A leucine on a loop of the target sat among the binder's side chains and shared a backbone hydrogen bond with it. That target was a polyketide cyclase/dehydrase from Turneriella parva, and the binder was a 93-residue minibinder.

Target: MKYCMAALVMLMHCKSIETKIEIEAPPEVVWAEFSDFDKYGEWNPFLRVSGEMKPGSKLAVAFHRSGDDWFKMNPTVLEASNRHLIWRGRLLMPGIFTGEHEFRFEQTEKGQTVFYHNEKFNGLIVPFFPLGDTERKFEAMNAALKKRAEHATRKPK

Starting design: ELYYEESEDGKSITFYALDGDEITFSNGEKFSVNLEGVLSPERQAKLEAQVEANLDFFKEYFEENGLPSDDASVKKAIKRIVLVILKAMLGLN

Computed backbone of the complex, before any changes:
Amino acid sequence: MKYCMAALVMLMHCKSIETKIEIEAPPEVVWAEFSDFDKYGEWNPFLRVSGEMKPGSKLAVAFHRSGDDWFKMNPTVLEASNRHLIWRGRLLMPGIFTGEHEFRFEQTEKGQTVFYHNEKFNGLIVPFFPLGDTERKFEAMNAALKKRAEHATRKPK
Amino acid sequence: ELYYEESEDGKSITFYALDGDEITFSNGEKFSVNLEGVLSPERQAKLEAQVEANLDFFKEYFEENGLPSDDASVKKAIKRIVLVILKAMLGLN
């Protein structure tokens, strides 16, 4: 079990989700599909995103829950370079619930991609939430991006 | 509300961070605002113990933001906020 580091000892309630998937496409192709937020409705079963991918900017993000239910927030971009996006969402105030959502794309030795899709959660309410359904949603997005990017490689624009 | 607002149709709750973040939960059904039974008695006691363990952190935050920061006020506010959030996030009716 990975240890999460809260800012203060009294806020040591944390969990993490760590997923990855190999994608048979070059990182520039995978990143182009990932960063084209306007096309998410065509392929992404988990997220809808709009806004500027720039540190300090707020994004509008909707997370699919079930059926027609979506969870919406305006996270702040912490990192947006080198095919690496991190945003931080916070409920209400520090100490209640904070999530740092990470997307990272690394090149394999064969010139293809490992997509890392992670989130660290911390705060008072974290022990009360099961994360299994959330992890499955991460994996569904990962598989959908894989399918999209591999298709784009076979039919280059 | 200082920390949240229900939509007119009762199907959405928006939480406001003091630093400008917003989070909206939307359900296809109206929320129930009854906070009894959101947590089992065991889990309720655990929440209260965690609030007590972090009380100084929350008191400092409340004071810095001009909110009532005595022990009783902070405990009451944090417990209520957490229960509303958990009910909204867990889809409880």

Our leucine was the target's L92, in a site that ran from the strand around F71 to the greasy patch around F128. Every structure and binding outcome here came from prediction, not from measurement. Each candidate edited the binder and was compared with the best so far, the working design.

## Candidate 1

We began with Y16L and V82Y. Y16 grazed target L92, and V82 rested on target I125. The edits made the binder less sticky in the prediction, so the starting design stayed. No reliable pose emerged, though tyrosine may have been too bulky beside I125.

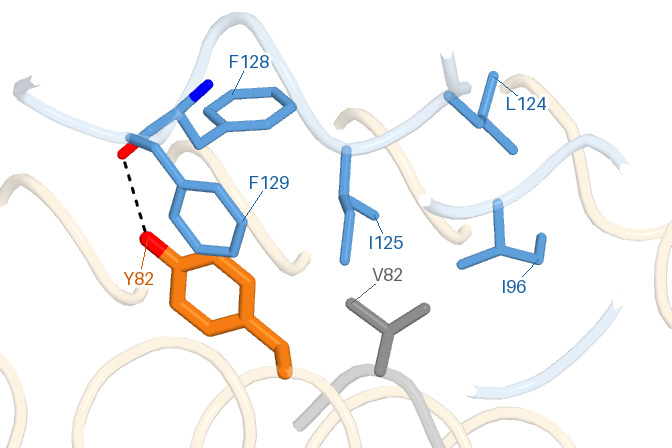
V82Y near target I125 and F128, with the old side chain gray, the new one orange and target residues blue. Here and below, any dashes link polar atoms that lie close in one sampled model; the text follows the consensus of the predictions, so the two can differ.

## Candidate 2

Next came L39M and F58N. L39 lay against target F128, while F58 covered target M93, G95, I96 and L124. Predicted affinity was lost, and both were dropped. The pose was uncertain, but a small amide seemed a poor cover for that hydrophobic patch.

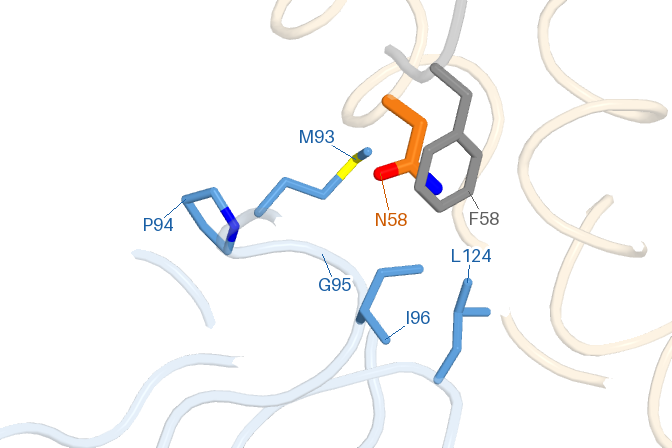
F58N with target M93, G95, I96 and L124.

## Candidate 3

Y3F, Y61M and L86M changed residues touching, respectively, the target's L92, its M93 and P94, and its F128 and F129. The modelled variant looked like a worse binder and was set aside. Without a trustworthy pose, we could not divide the blame.

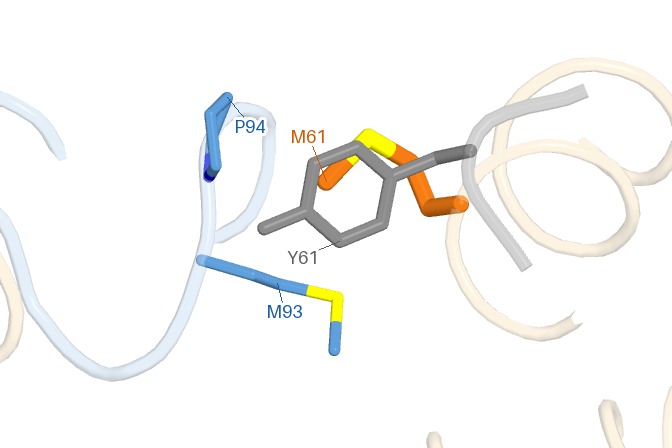
Y61M beside target M93 and P94.

## Candidate 4

Here the edits were I23S, Q50M and I85L. I23 touched target F71, M73 and L91, Q50 hydrogen-bonded to target H13, and I85 met target L91. Together they rendered the binder stickier in the model, giving a new working design.

S23 kept only F71, but M50 spread over H13, L124, P127 and F128, and L85 added I125. Binder R43 also bonded to the backbone of P127. Wider nonpolar coverage plausibly outweighed the losses.

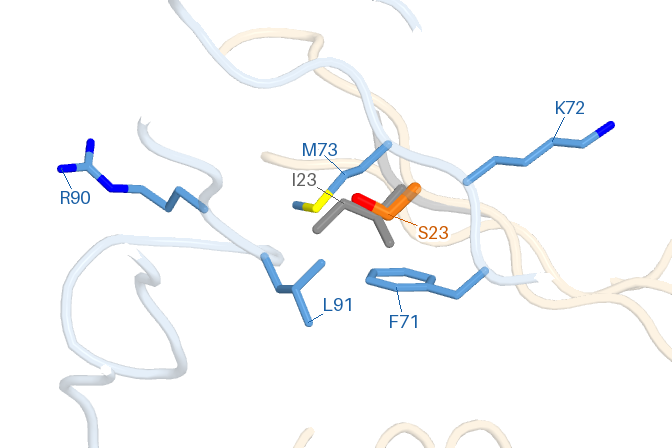
I23S near target F71, M73 and L91.

## Candidate 5

F25M and L85K replaced a ring lying on target R65 and F71, and a leucine touching target L91 and I125. Computed affinity fell, and neither was kept. M25 found no stable partner, and K85 held only L91. Losing the ring and putting charge on a greasy surface could each have hurt.

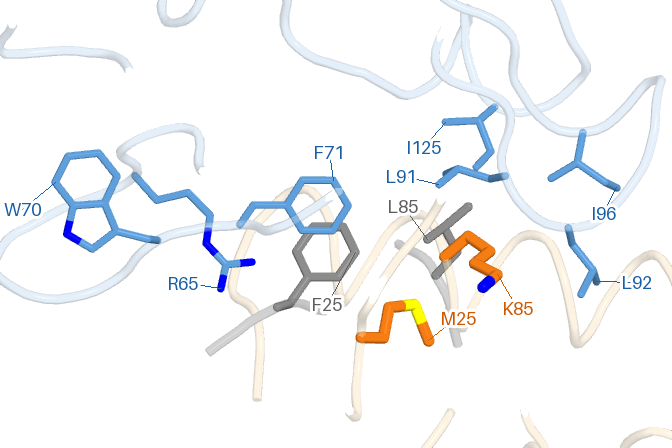
L85K and F25M with target R65, F71, L91 and I125.

## Candidate 6

This candidate combined F25E, I78V and A88E. F25 lay on target R65 and F71, I78 touched target M93 and I96, and A88's backbone bonded to R65. It was predicted to bind worse and was discarded. No dependable pose formed, so any attraction between the glutamates and R65 remained speculation.

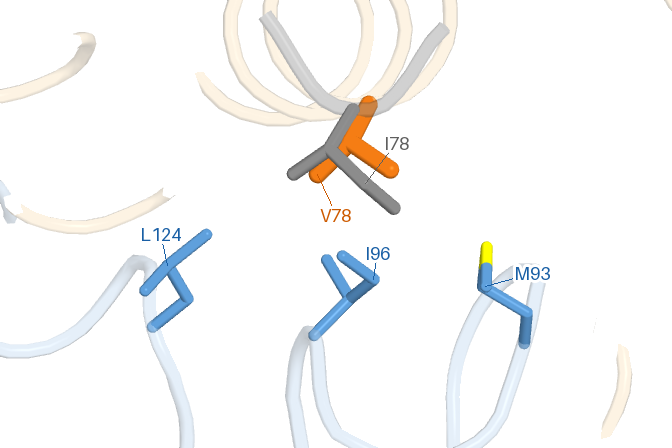
I78V near target M93, I96 and L124.

## Candidate 7

Y61F and E64Q altered a tyrosine resting on target M93 and P94, and a glutamate brushing target K2. The binder came out far less sticky in the prediction, so we moved on without them. With no credible pose, the large effect of such mild edits went unexplained.

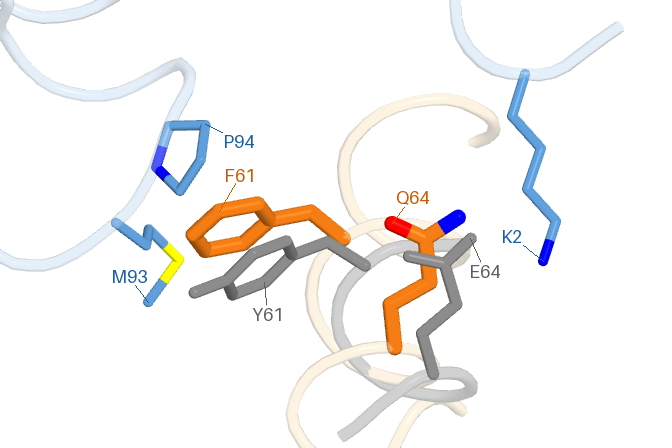
Y61F and E64Q, laid onto the earlier design's pose, with target K2, M93 and P94.

## Candidate 8

Then came F25A, L39F and A88V, at positions touching the target's R65 and F71, its F128, and its R65, respectively. Much predicted affinity was lost, and the working design stood. The pose was unresolved, though alanine presumably could not cover what the ring at 25 had covered.

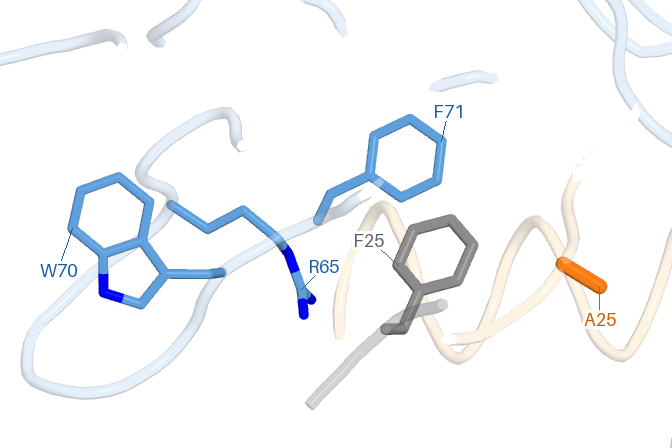
F25A, laid onto the earlier design's pose, with target R65, W70 and F71.

## Candidate 9

L18M and I81E both bordered target L92, which L18 bonded backbone to backbone and I81 touched with its side chain. The variant modelled as a worse binder and was rejected. M18 spread over L92, M93 and P94 without the bond, and E81 shifted to M93. Trading a backbone anchor and a greasy neighbour for these contacts probably suited L92 poorly.

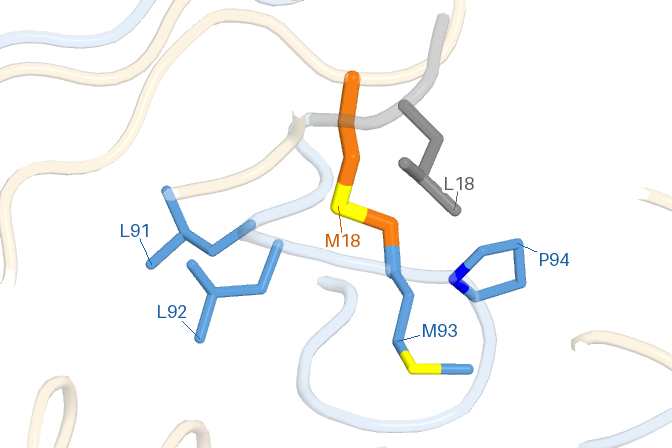
L18M with target L91, L92, M93 and P94.

## Candidate 10

D21S stood alone, replacing an aspartate that formed a salt bridge with target K58. It made the binder stickier by prediction and joined the working design. S21 only skimmed K58 and R90, while binder L47 gained target L124 and binder M89 gained target I125. The bridge seemed dispensable, perhaps because releasing it let the helices settle.

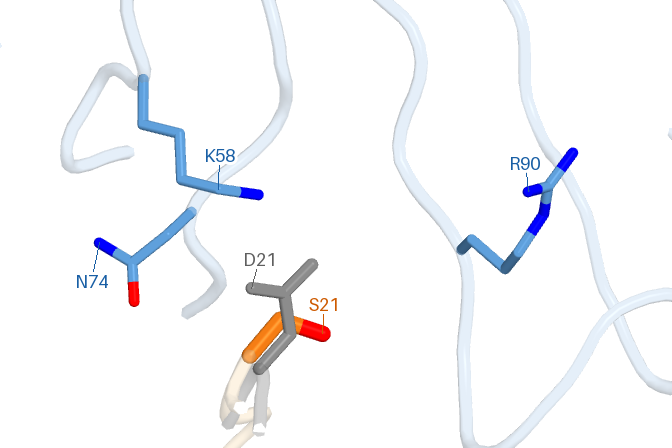
D21S near target K58, N74 and R90.

## Candidate 11

Now we had S26A, F58L and L86F. S26 hydrogen-bonded to target R65 and W70, F58 touched target M93 and I96, and L86 met target I125 and F128. Computed affinity dropped sharply, and none was retained.

The pose shifted. A26 paired with K72, L58 touched L124, and F86 lay on F128 and F129, while binder L39 and R43 left F128. The altered strand pairing and reshaped side chains may have disturbed the fit together.

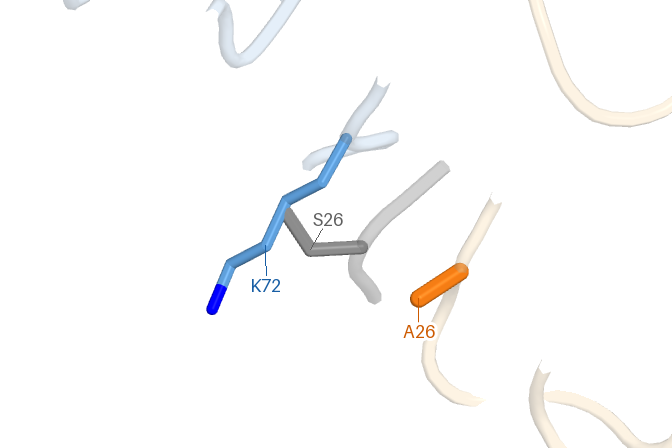
S26A with target K72, the old binder laid onto the new pose.

## Candidate 12

A17Y enlarged a small residue that touched target L92. The variant looked like a worse binder in the model, so alanine stayed. Y17 reached L91 and L92 and bonded to the latter's backbone, but binder T24 and S26 lost their backbone pairing with target K72 and W70. The ring apparently bought local contact at the strand's expense.

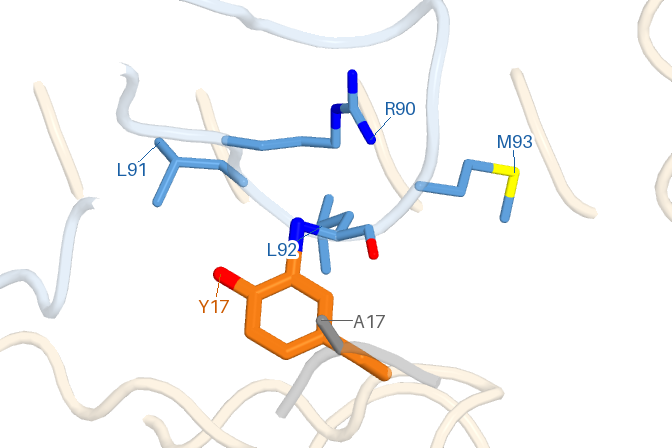
A17Y with target R90, L91, L92 and M93.

## Candidate 13

The next set was V51L, L85M and M89F. V51 grazed target L124, L85 touched target L91 and I125, and M89 touched target F97, I125 and F129 while bonding to R65. The predicted binder was less sticky and was not kept. L51 made no lasting contact, and binder positions 85, 86 and 89 all left I125, a likely cost.

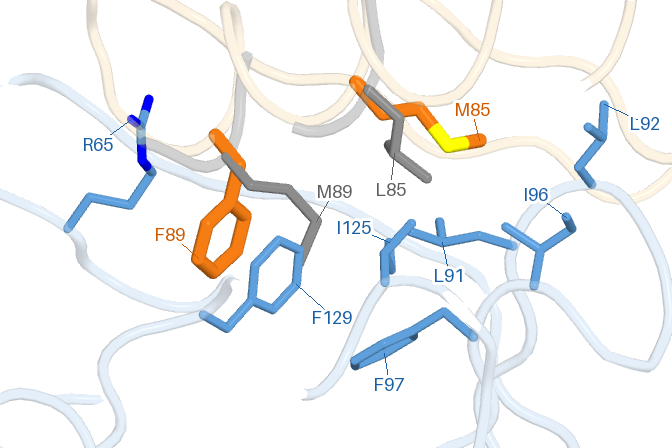
M89F and L85M with target L91, F97, I125 and F129.

## Candidate 14

Y3F returned, now with G28S. Y3 by then had no consistent target contact, and G28's backbone bonded to target D69. Predicted affinity was gained, and both carried forward. S28 preserved the bond, and F3 settled on target L92 and M93. Shedding the hydroxyl may have suited that nonpolar loop, though Y3F had also been in unsuccessful candidate 3, with different partners.

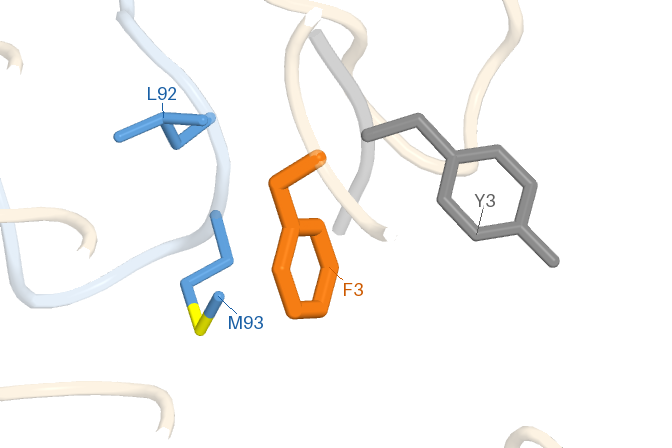
Y3F beside target L92 and M93.

## Candidate 15

A17G and E48D shortened an alanine touching target L92 and a glutamate with no regular target partner. The variant was predicted to be a better binder and became the working design. G17 only brushed L92, D48 stayed unengaged, and binder L47 regained target L124. The contacts explained little, although a preference for smallness at 17 fitted the A17Y result.

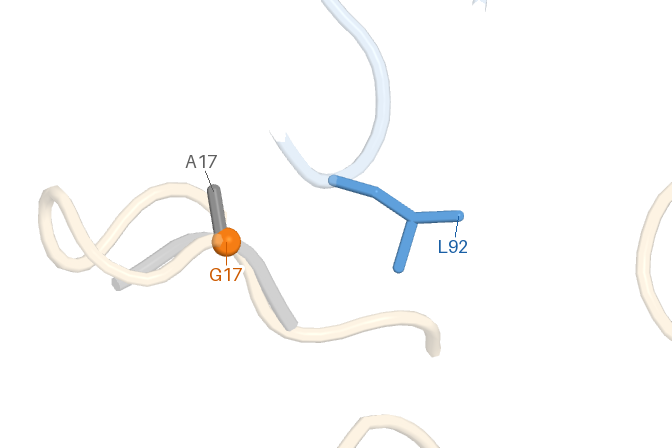
A17G beside target L92.

## Candidate 16

F15Y and L18V returned us to target L92, which F15 touched and L18 bonded through the backbone. They left the modelled binder far less sticky and were abandoned. Both interactions survived, so the contacts did not account for the drop.

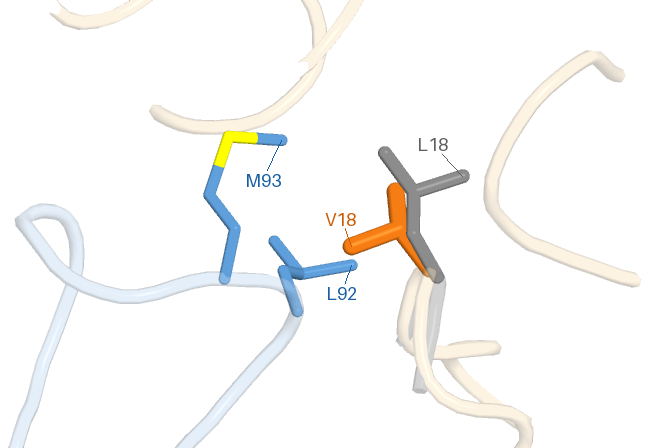
L18V with target L92 and M93.

## Candidate 17

F25Q and V51Y changed the ring on target R65 and F71, and the valine grazing target L124. The computed loss of affinity was large, and the working design held. Y51 still only grazed L124. Q25 kept F71 but lost R65, as did the backbones of binder S26 and A88, suggesting that the ring helped position that arginine.

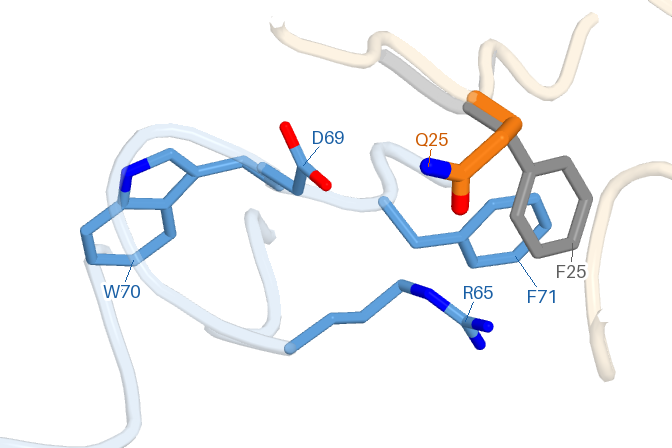
F25Q with target R65, D69, W70 and F71.

## Candidate 18

Here we had Y16I, S26I and Y61D. Y16 brushed target L92, S26 hydrogen-bonded to target R65 and W70, and Y61 rested on target M93 and P94. The variant looked like a better binder in the prediction, and all three were adopted.

I16 and D61 made only glancing contact. I26 kept the backbone pairing with W70 and leaned on target K72, while binder S28 added a bond to target D69. Isoleucine favors strands and may have steadied this one, but no edit was isolated.

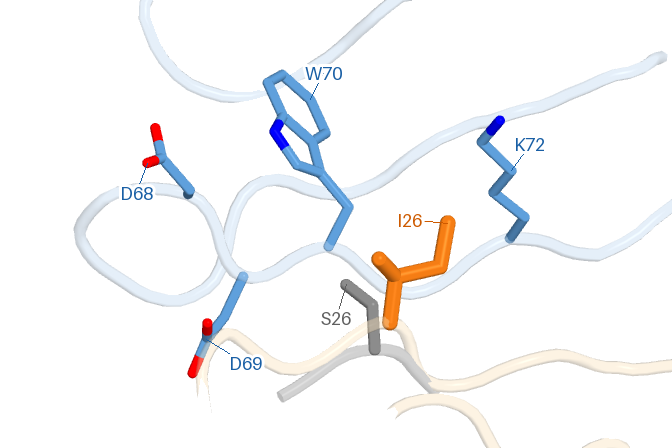
S26I with target D68, D69, W70 and K72.

## What the target wanted

Candidate 18 was the overall best, predicted to bind far better than the start, with a confidently modelled interface.

Final design: ELFYEESEDGKSITFIGLDGSESTFINSEKFSVNLEGVLSPERQAKLDAMVEANLDFFKEDFEENGLPSDDASVKKAIKRIVLVLLKAMLGLN

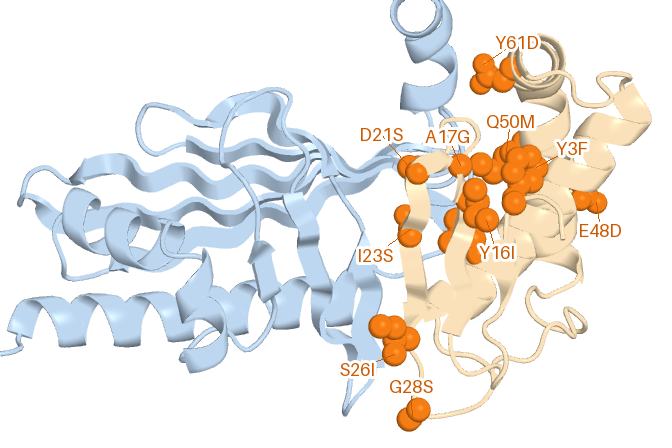
The final complex, with the target pale blue, the binder pale orange and side chains that differ from the start as orange spheres.

The predictions favored backbone pairing from binder T24 and I26 to target K72 and W70, and from binder L18 to target L92. They favored phenylalanine at binder position 25, over target R65 and F71, and at 58, over target M93 and I96. Every candidate replacing either ring lost ground, although always with other edits.

Around target L92, the preference was for nonpolar binder residues F3, F15, L18 and I81, with something small at 17. The target's patch from L124 to F129 was best served by aliphatic side chains, namely binder L39, M50, V82, L85, L86 and M89. Serine sufficed at 21 and 23, and 61 needed no ring.

The predictions argued against bulk at 17 and, more tentatively, against charge at 81 or 85 and new aromatic rings at 82, 86 or 89. Added contacts were not favored when they came at the cost of backbone pairing.